Side-chain replacements in a minibinder against a HIT domain protein

The target is a HIT domain-containing protein from Chloroflexota.

Target sequence: MCNDPMFTEEGSGHPQVIARLDVSKAILNRDWQFFKGSTILVFQDHMKELHHLSTEMQHRFVDDAARMAAALEKTFPDIKLNHGLFGNTEPHLHWHMILRRETDPSPRTTIWEADFPNVPQSDEDFRSLAAEIRRNL

Starting minibinder: PPPRRSPDWRDNERYLRWFRLWWDDDLSAREFIAEALDDPDFDEEFFRRFLRFFQGVSDEEFREYMEEVREELR

In silico complex, binder last:
Amino acid sequence: MCNDPMFTEEGSGHPQVIARLDVSKAILNRDWQFFKGSTILVFQDHMKELHHLSTEMQHRFVDDAARMAAALEKTFPDIKLNHGLFGNTEPHLHWHMILRRETDPSPRTTIWEADFPNVPQSDEDFRSLAAEIRRNL
Amino acid sequence: PPPRRSPDWRDNERYLRWFRLWWDDDLSAREFIAEALDDPDFDEEFFRRFLRFFQGVSDEEFREYMEEVREELR
């Protein structure tokens, strides 16, 4: 595990940051917290596509995604992760992990086929959720 | 149509500067706004999208934070 201050303290600096991983930073997606725990991995360099990375960086980024996915499953029981690399709005390479549950509206469809409410959260809510997930990395 | 010109490195440099500040995790959303308002090249729409993605700041929160920070800087 990295000895970055964000790993050794309460995620100091910014409330939605979960952790700095090997080649990415994991953050909570404030827009998608109806799917509680939904997370984005942001790649360390300004690159736009997975296939533009060197093979080594591709593998390290996928390893980060796998580690985060495991932590999310450990934190939240009975979820199905939906993974996505889209980039239509923000071109900087990032990997979505969306936590689907059987209790969702239309749980067997993509999130784009349902309308879900915005779930406002405070900075304290984010810090608490980020800390919960971080403990399982 | 003709190909777009090479990426405007000045635009990339602005993005990279704010990305680096975010990557270093030193600023809250309000502190980010205060830094951005001091930037002579400030672009509110670009910055709103940046904060929405990297900080998870909603459009409503963005308006509220902008108002609060501008008031504090008077």

All structures and binding effects here are computed estimates, untested by experiment.

The first variant is Leu16Met/Phe53Leu. In the binder, Leu16 on helix 1 rests against target His46, and Phe53 on helix 3 against target Ile40, Glu90 and His94. The resulting complex is predicted to be looser, so the starting design remains the current lead. The variant has no reliable modeled placement. Leucine may cover Phe53's patch poorly, but either replacement could be responsible.

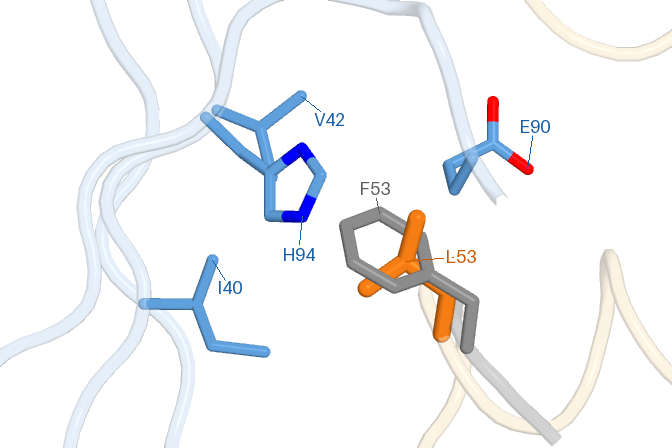
Phe53Leu near target Ile40, Val42, Glu90 and His94, with the old side chain gray, the new one orange and target residues blue. These views use one predicted model apiece and draw its polar contacts as dashes; the description keeps to bonds found in a majority of the models.

Tyr15Phe/Trp22Arg changes helix 1. Tyr15 touches target His46 and hydrogen-bonds to Glu90, while Trp22 lies against target Lys25, Ile27 and Val42. Think of this pair as a large predicted downgrade. Again no dependable pose emerges. Phenylalanine lacks the hydroxyl for Glu90, and arginine brings positive charge to a greasy patch beside a lysine, so both are plausible culprits.

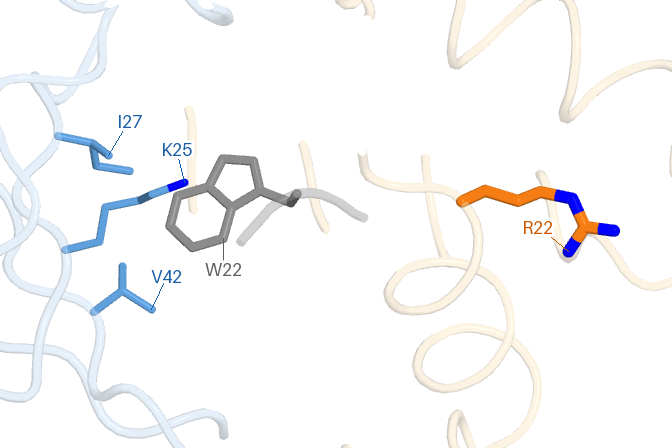
Trp22Arg overlaid on the earlier design's pose, with target Lys25, Ile27 and Val42.

Next comes Gln55Tyr/Val57Asp. Gln55 on helix 3 touches and hydrogen-bonds to target His14, and Val57 in the following loop grazes target Arg30. In terms of predicted binding, this is an improvement, and it becomes the current lead. Tyr55 lies against His14 and makes a backbone hydrogen bond to target Gln16, while Asp57 only brushes Arg30. A ring against histidine and an acid near arginine could each help.

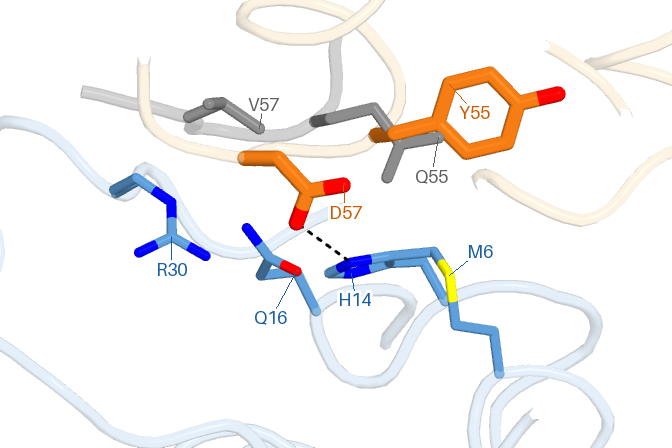
Gln55Tyr/Val57Asp with target His14, Gln16 and Arg30.

Pro7Trp replaces a residue in the binder's N-terminal loop that has no lasting target contact. The complex is likely tighter than with the current lead, so Trp7 is carried forward. It settles against target Asn88 and the pose shifts: binder Trp22 and Asp26 gain hydrogen bonds to target His14, while the salt bridges from binder Asp25 and Arg52 disappear. The benefit may come from this repositioning as much as from the larger side chain.

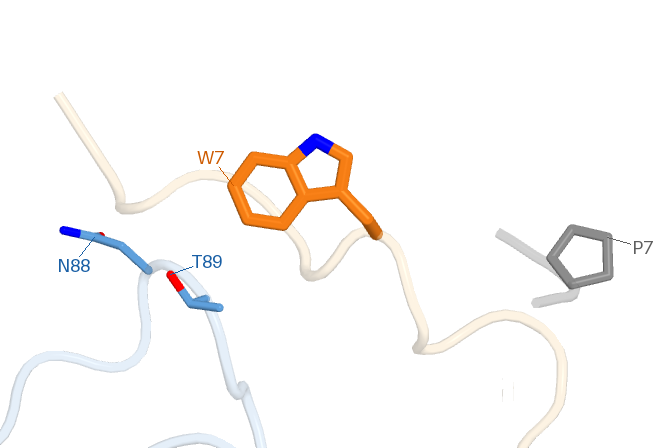
Pro7Trp near target Asn88 and Thr89, with the old binder overlaid on the new pose.

Asp26Gly alters the loop after helix 1. Asp26 pairs backbone to backbone with target His14, touches Val17 and forms salt bridges with Arg20 and Lys25. Consider it a downgrade to modeled binding, leaving the lead unchanged. Glycine merely skims target Ser12 and Gly13. Losing the carboxylate beside those basic residues probably matters, and a more flexible loop may explain the lost backbone bond.

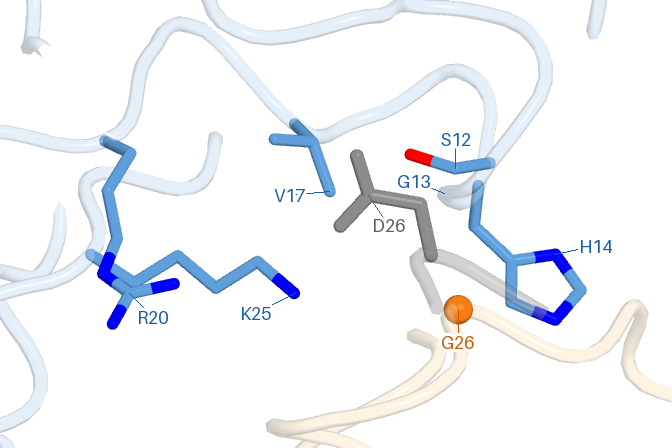
Asp26Gly with target Ser12, Gly13, His14, Val17, Arg20 and Lys25.

Trp23His sits on helix 1, where the tryptophan covers target Ser24, Lys25, Phe43 and Gln44 and makes a backbone hydrogen bond to Arg20. For predicted binding, this is a long step backward. The model cannot place the variant with confidence. Since this is a lone replacement, it suggests that the site needs the broad indole surface, which a smaller, more polar ring cannot supply.

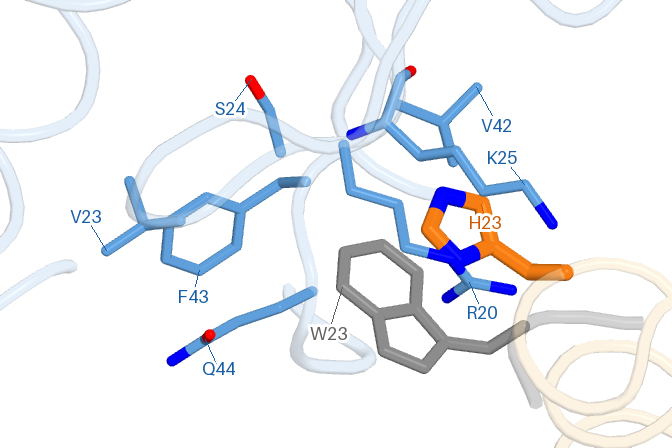
Trp23His overlaid on the earlier design's pose, with target Arg20, Ser24, Lys25, Phe43 and Gln44.

In Arg10Thr/Glu35Val, neither original residue holds on to the target, with Arg10 in the N-terminal loop and Glu35 on helix 2. The complex is predicted to be much tighter, and this becomes the current lead. Thr10 hydrogen-bonds to target His46 through both backbone and side chain and touches Pro91. Binder Pro2 reaches target His52, and binder Arg5 forms a salt bridge with target Glu49, although Trp7 leaves target Asn88. A compact hydroxyl side chain plausibly seats the whole loop. Val35 makes no contact, but its contribution cannot be separated.

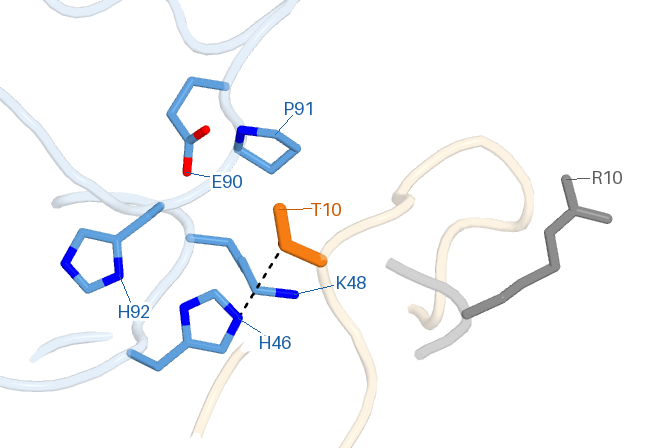
Arg10Thr with target His46, Lys48, Glu90, Pro91 and His92, the old binder overlaid on the new pose.

Ala34Pro/Val69Leu changes helices 2 and 4, at positions without stable target contacts. Think of it as an expected downgrade, with the lead staying put. The new residues also stay clear, yet binder Pro2 and Arg5 lose their hold on the target. Proline may disturb helix 2, though the contacts do not establish a cause.

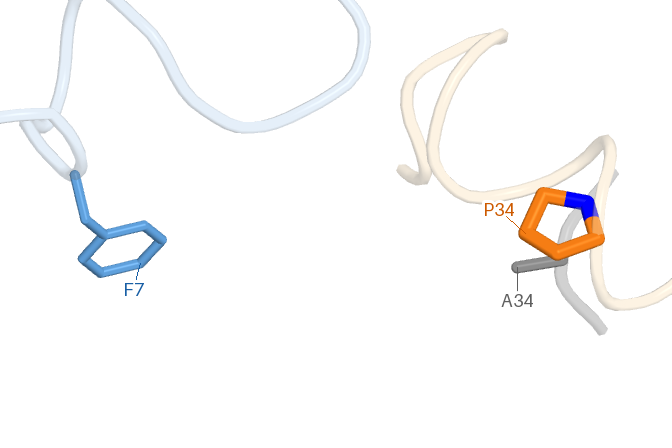
Ala34Pro with target Phe7.

Asp26Asn/Phe53Tyr revisits Asp26, paired with target Arg20 and Lys25, and Phe53, against target Ile40, Glu90 and His94. In terms of modeled binding, it is a step backward from the current lead. Asn26 keeps the backbone bond to target His14 and hydrogen-bonds to Lys25, but cannot form salt bridges. Tyr53 gains a hydrogen bond to His94 while leaving Ile40. The new bonds apparently do not repay the lost charge pairing and nonpolar contact.

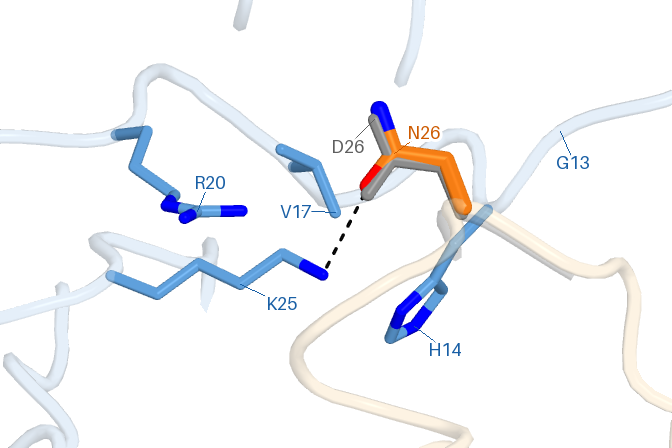
Asp26Asn with target Gly13, His14, Val17, Arg20 and Lys25.

Leu21His/Val69Ala replaces residues on helices 1 and 4 that do not consistently meet the target. The complex is likely looser than with the current lead. Neither new side chain engages, and the N-terminal loop loses contacts, including the salt bridge from binder Asp11 to target Lys48. Reduced hydrophobic packing within the binder is one possible explanation.

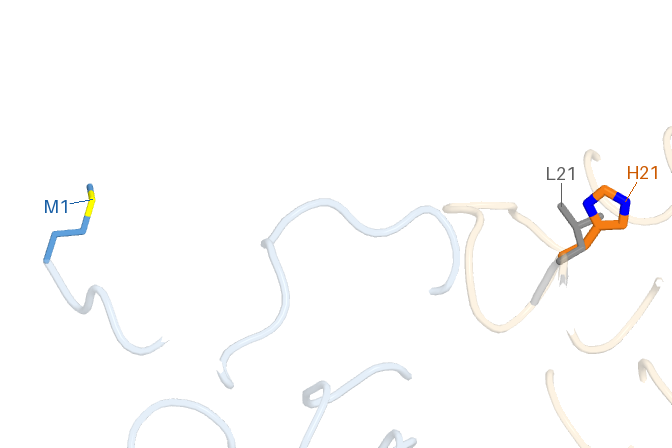
Leu21His with target Met1.

Trp9Tyr/Thr10Asn changes the N-terminal loop. Both original residues touch target Pro91, with Trp9 hydrogen-bonding to the backbone of target Thr89 and Thr10 to target His46. Count this as a predicted downgrade. Both new residues hydrogen-bond to target Glu90 instead, though Asn10 keeps the backbone bond to His46. Binder Pro2 and Arg5 disengage, suggesting that the original partners position the loop better.

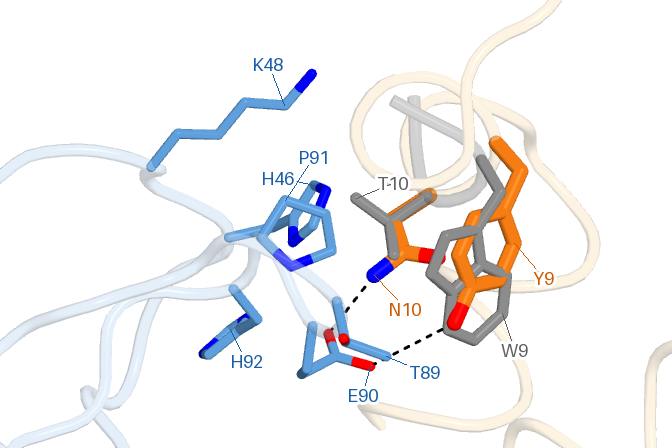
Trp9Tyr/Thr10Asn with target His46, Thr89, Glu90 and Pro91.

Val69Phe changes only the helix 4 valine, which has no regular target partner. For computed binding, it is a step backward from the current lead. Phe69 finds no partner either, while binder Pro2, Arg5 and Asp8 lose contacts. The effect is presumably indirect, perhaps through altered packing of the binder's helices.

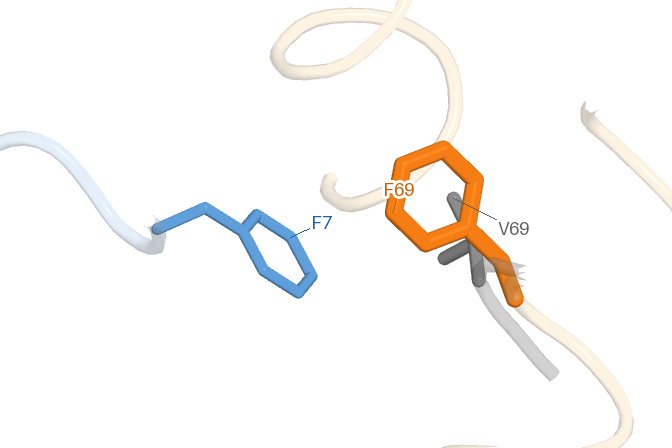
Val69Phe with target Phe7.

Asp26Phe/Asp57Thr replaces loop acids that form salt bridges, Asp26 with target Arg20 and Lys25, and Asp57, in the current lead, with target Arg30. The complex is expected to be looser. Phe26 spreads across target Phe7, Ser12, Val17, Arg20 and Lys25, while Thr57 hardly reaches Arg30, which pairs with binder Glu61 instead. Broader packing seems not to compensate for the missing charges.

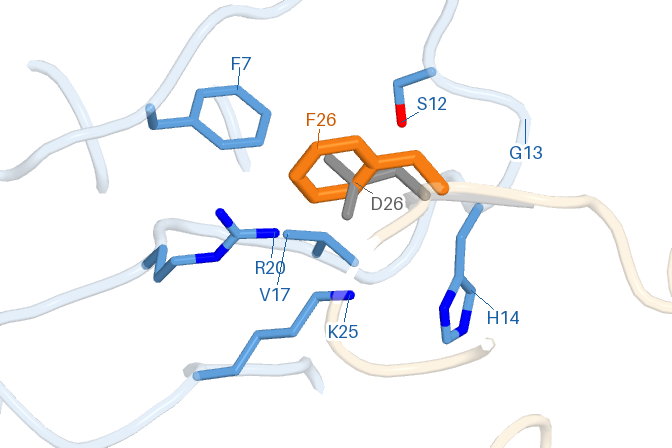
Asp26Phe with target Phe7, Ser12, Val17, Arg20 and Lys25.

In Arg30Met/Tyr55Phe, the binder's own Arg30 on helix 2 has no persistent target contact, while Tyr55 lies against target His14 and makes a backbone hydrogen bond to target Arg30. Think of this as a major predicted downgrade. Phe55 preserves those contacts and Met30 adds none. Binder Asp26 loses its salt bridge to target Lys25, but the contacts do little to explain so large a drop.

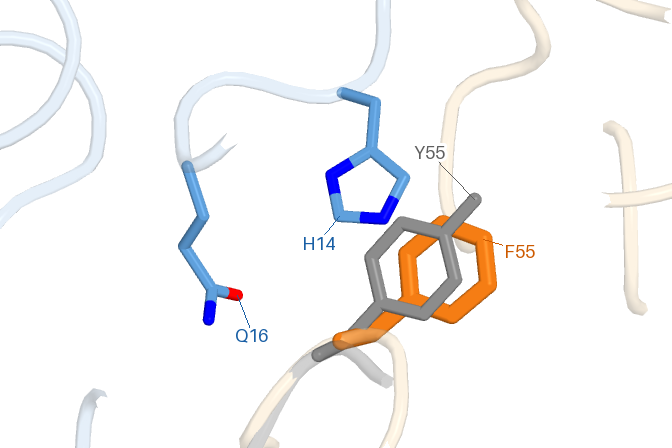
Tyr55Phe with target His14 and Gln16.

Trp23Ser/Tyr55Gln replaces the ring against target Ser24, Lys25 and Gln44 and the ring against target His14. In terms of predicted binding, it falls far behind the current lead, and no trustworthy pose is found. The starting design had a defined pose with Gln55, whereas Trp23His alone removed it, so losing Trp23 is the likelier main cause.

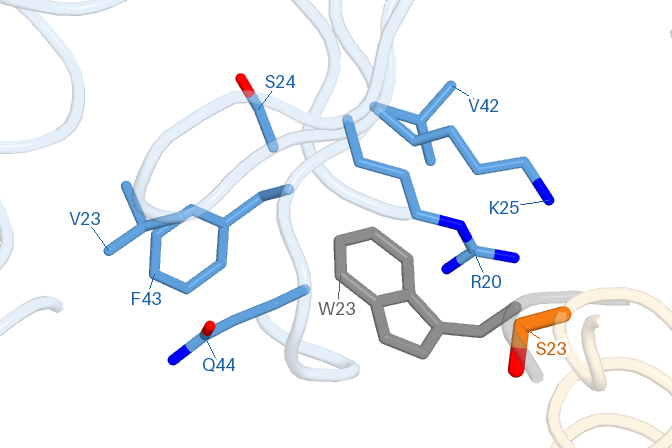
Trp23Ser overlaid on the earlier design's pose, with target Arg20, Ser24, Lys25, Phe43 and Gln44.

Thr10Met/Val35Ala changes the threonine bonded to target His46 and a helix 2 valine without target contacts. The complex is likely looser than with the current lead. Met10 only grazes His46, Ala35 stays clear, and binder Pro2 and Arg5 let go. As with the Asn10 variant, this fits a role for threonine's hydroxyl in anchoring the loop, although neither variant isolates it.

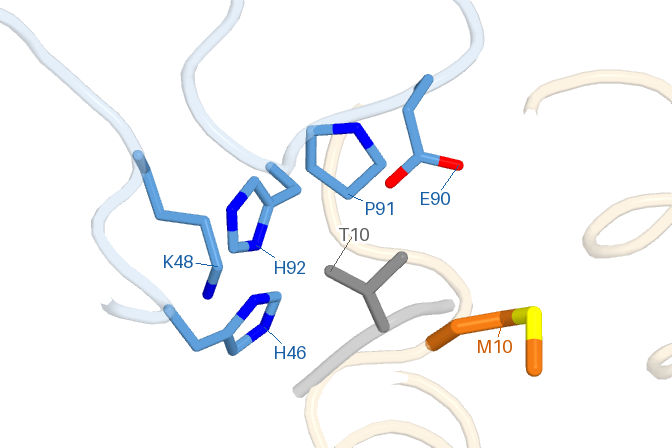
Thr10Met with target His46, Lys48, Glu90, Pro91 and His92.

Arg30Lys/Ala34Thr involves binder positions on helix 2, neither in steady touch with the target. Regard the pair as about neutral for predicted binding, so the current lead stays. The new residues make no lasting contacts either. Lysine retains the positive charge and threonine is a modest enlargement, which may be why both are tolerated.

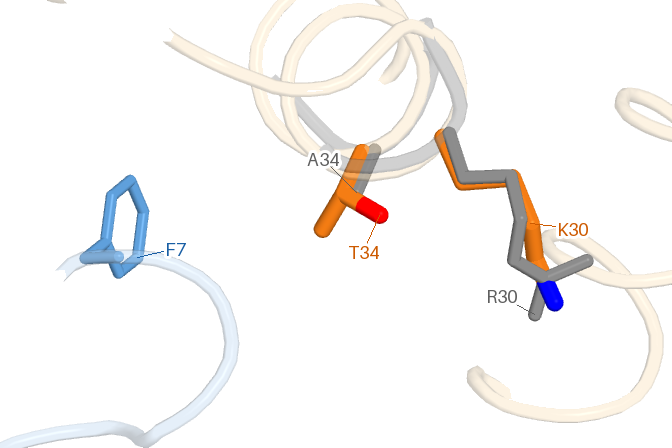
Arg30Lys/Ala34Thr with target Phe7.

Asp26Tyr/Glu72Asp replaces the acid paired with target Arg20 and Lys25, along with a noncontacting glutamate on helix 4. For modeled binding, this is a step backward. Tyr26 makes backbone bonds with target Gly13 and His14 and leans on Lys25, but the salt bridges are gone, and Asp72 touches nothing on the target. Every variant lacking Asp26 is predicted to bind less well, which points to the charge.

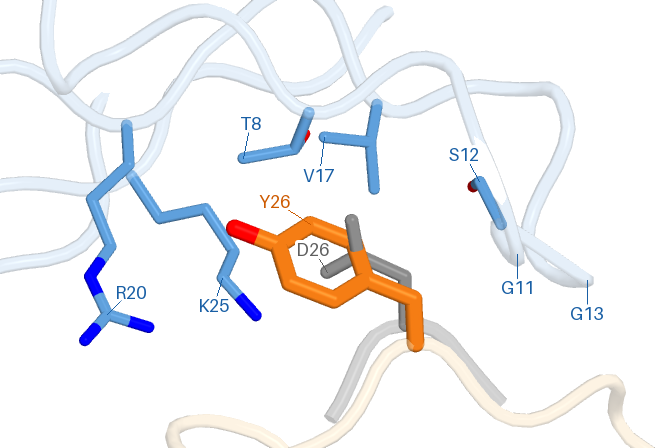
Asp26Tyr with target Gly11, Ser12, Gly13, Val17, Arg20 and Lys25.

Phe54Met/Tyr55Gly alters helix 3. Phe54 touches target Val42 and makes a backbone hydrogen bond to target His14, against which Tyr55 rests. The complex is predicted to be much looser than with the current lead. Met54 retains only the Val42 contact, Gly55 makes glancing contacts, and His14 also loses its hydrogen bonds to binder Trp22 and Asp26. The rings probably support this whole network, and glycine may also loosen the helix end.

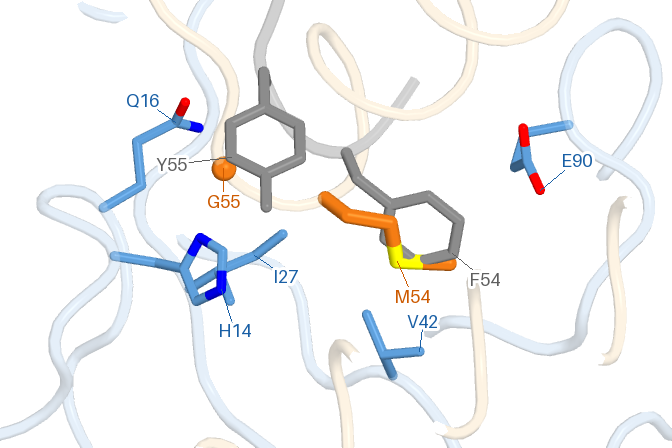
Phe54Met/Tyr55Gly with target His14, Gln16, Ile27, Val42 and Glu90.

The best design overall carries Pro7Trp/Arg10Thr/Glu35Val/Gln55Tyr/Val57Asp. It has a confidently modeled interface and is predicted to bind far better than the starting design.

Final sequence: PPPRRSWDWTDNERYLRWFRLWWDDDLSAREFIAVALDDPDFDEEFFRRFLRFFYGDSDEEFREYMEEVREELR

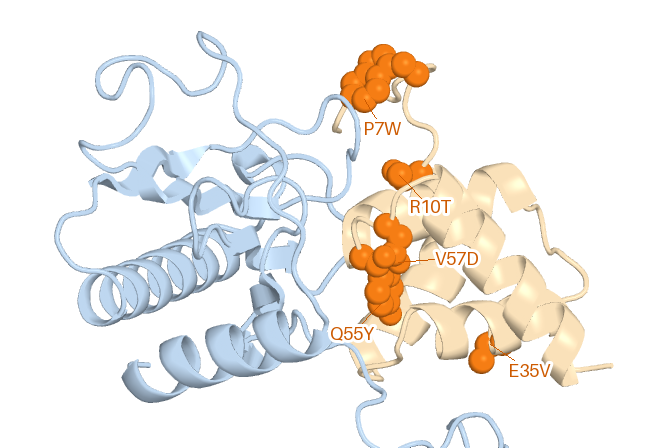
The final complex, with the target pale blue, the binder pale orange and side chains differing from the start as orange spheres.

The predictions favor an aromatic center. Binder Trp23 against target Ser24, Lys25 and Gln44 has the clearest support. Trp22, Phe53 and Phe54 cover the target's nonpolar Ile27, Ile40 and Val42, with Tyr15 bonded to target Glu90 and Tyr55 against target His14, though these were tested only in pairs of replacements. Binder Phe19 also lies in this center but was never varied.

Around it, the models favor acids facing the target's basic residues, above all Asp26 at target Arg20 and Lys25, and more tentatively Asp57 at target Arg30. In the N-terminal loop they favor tryptophans at 7 and 9 beside target Pro91 and a small hydroxyl side chain, Thr10, at target His46, an arrangement in which binder Arg5 reaches target Glu49 and binder Asp8 and Asp11 reach target Lys48.

They disfavor shrinking the central rings, trading Asp26's charge for bulk or neutral hydrogen bonds, and placing proline in helix 2. Positions off the interface also need care, since every variant replacing binder Val69 is predicted to bind less well.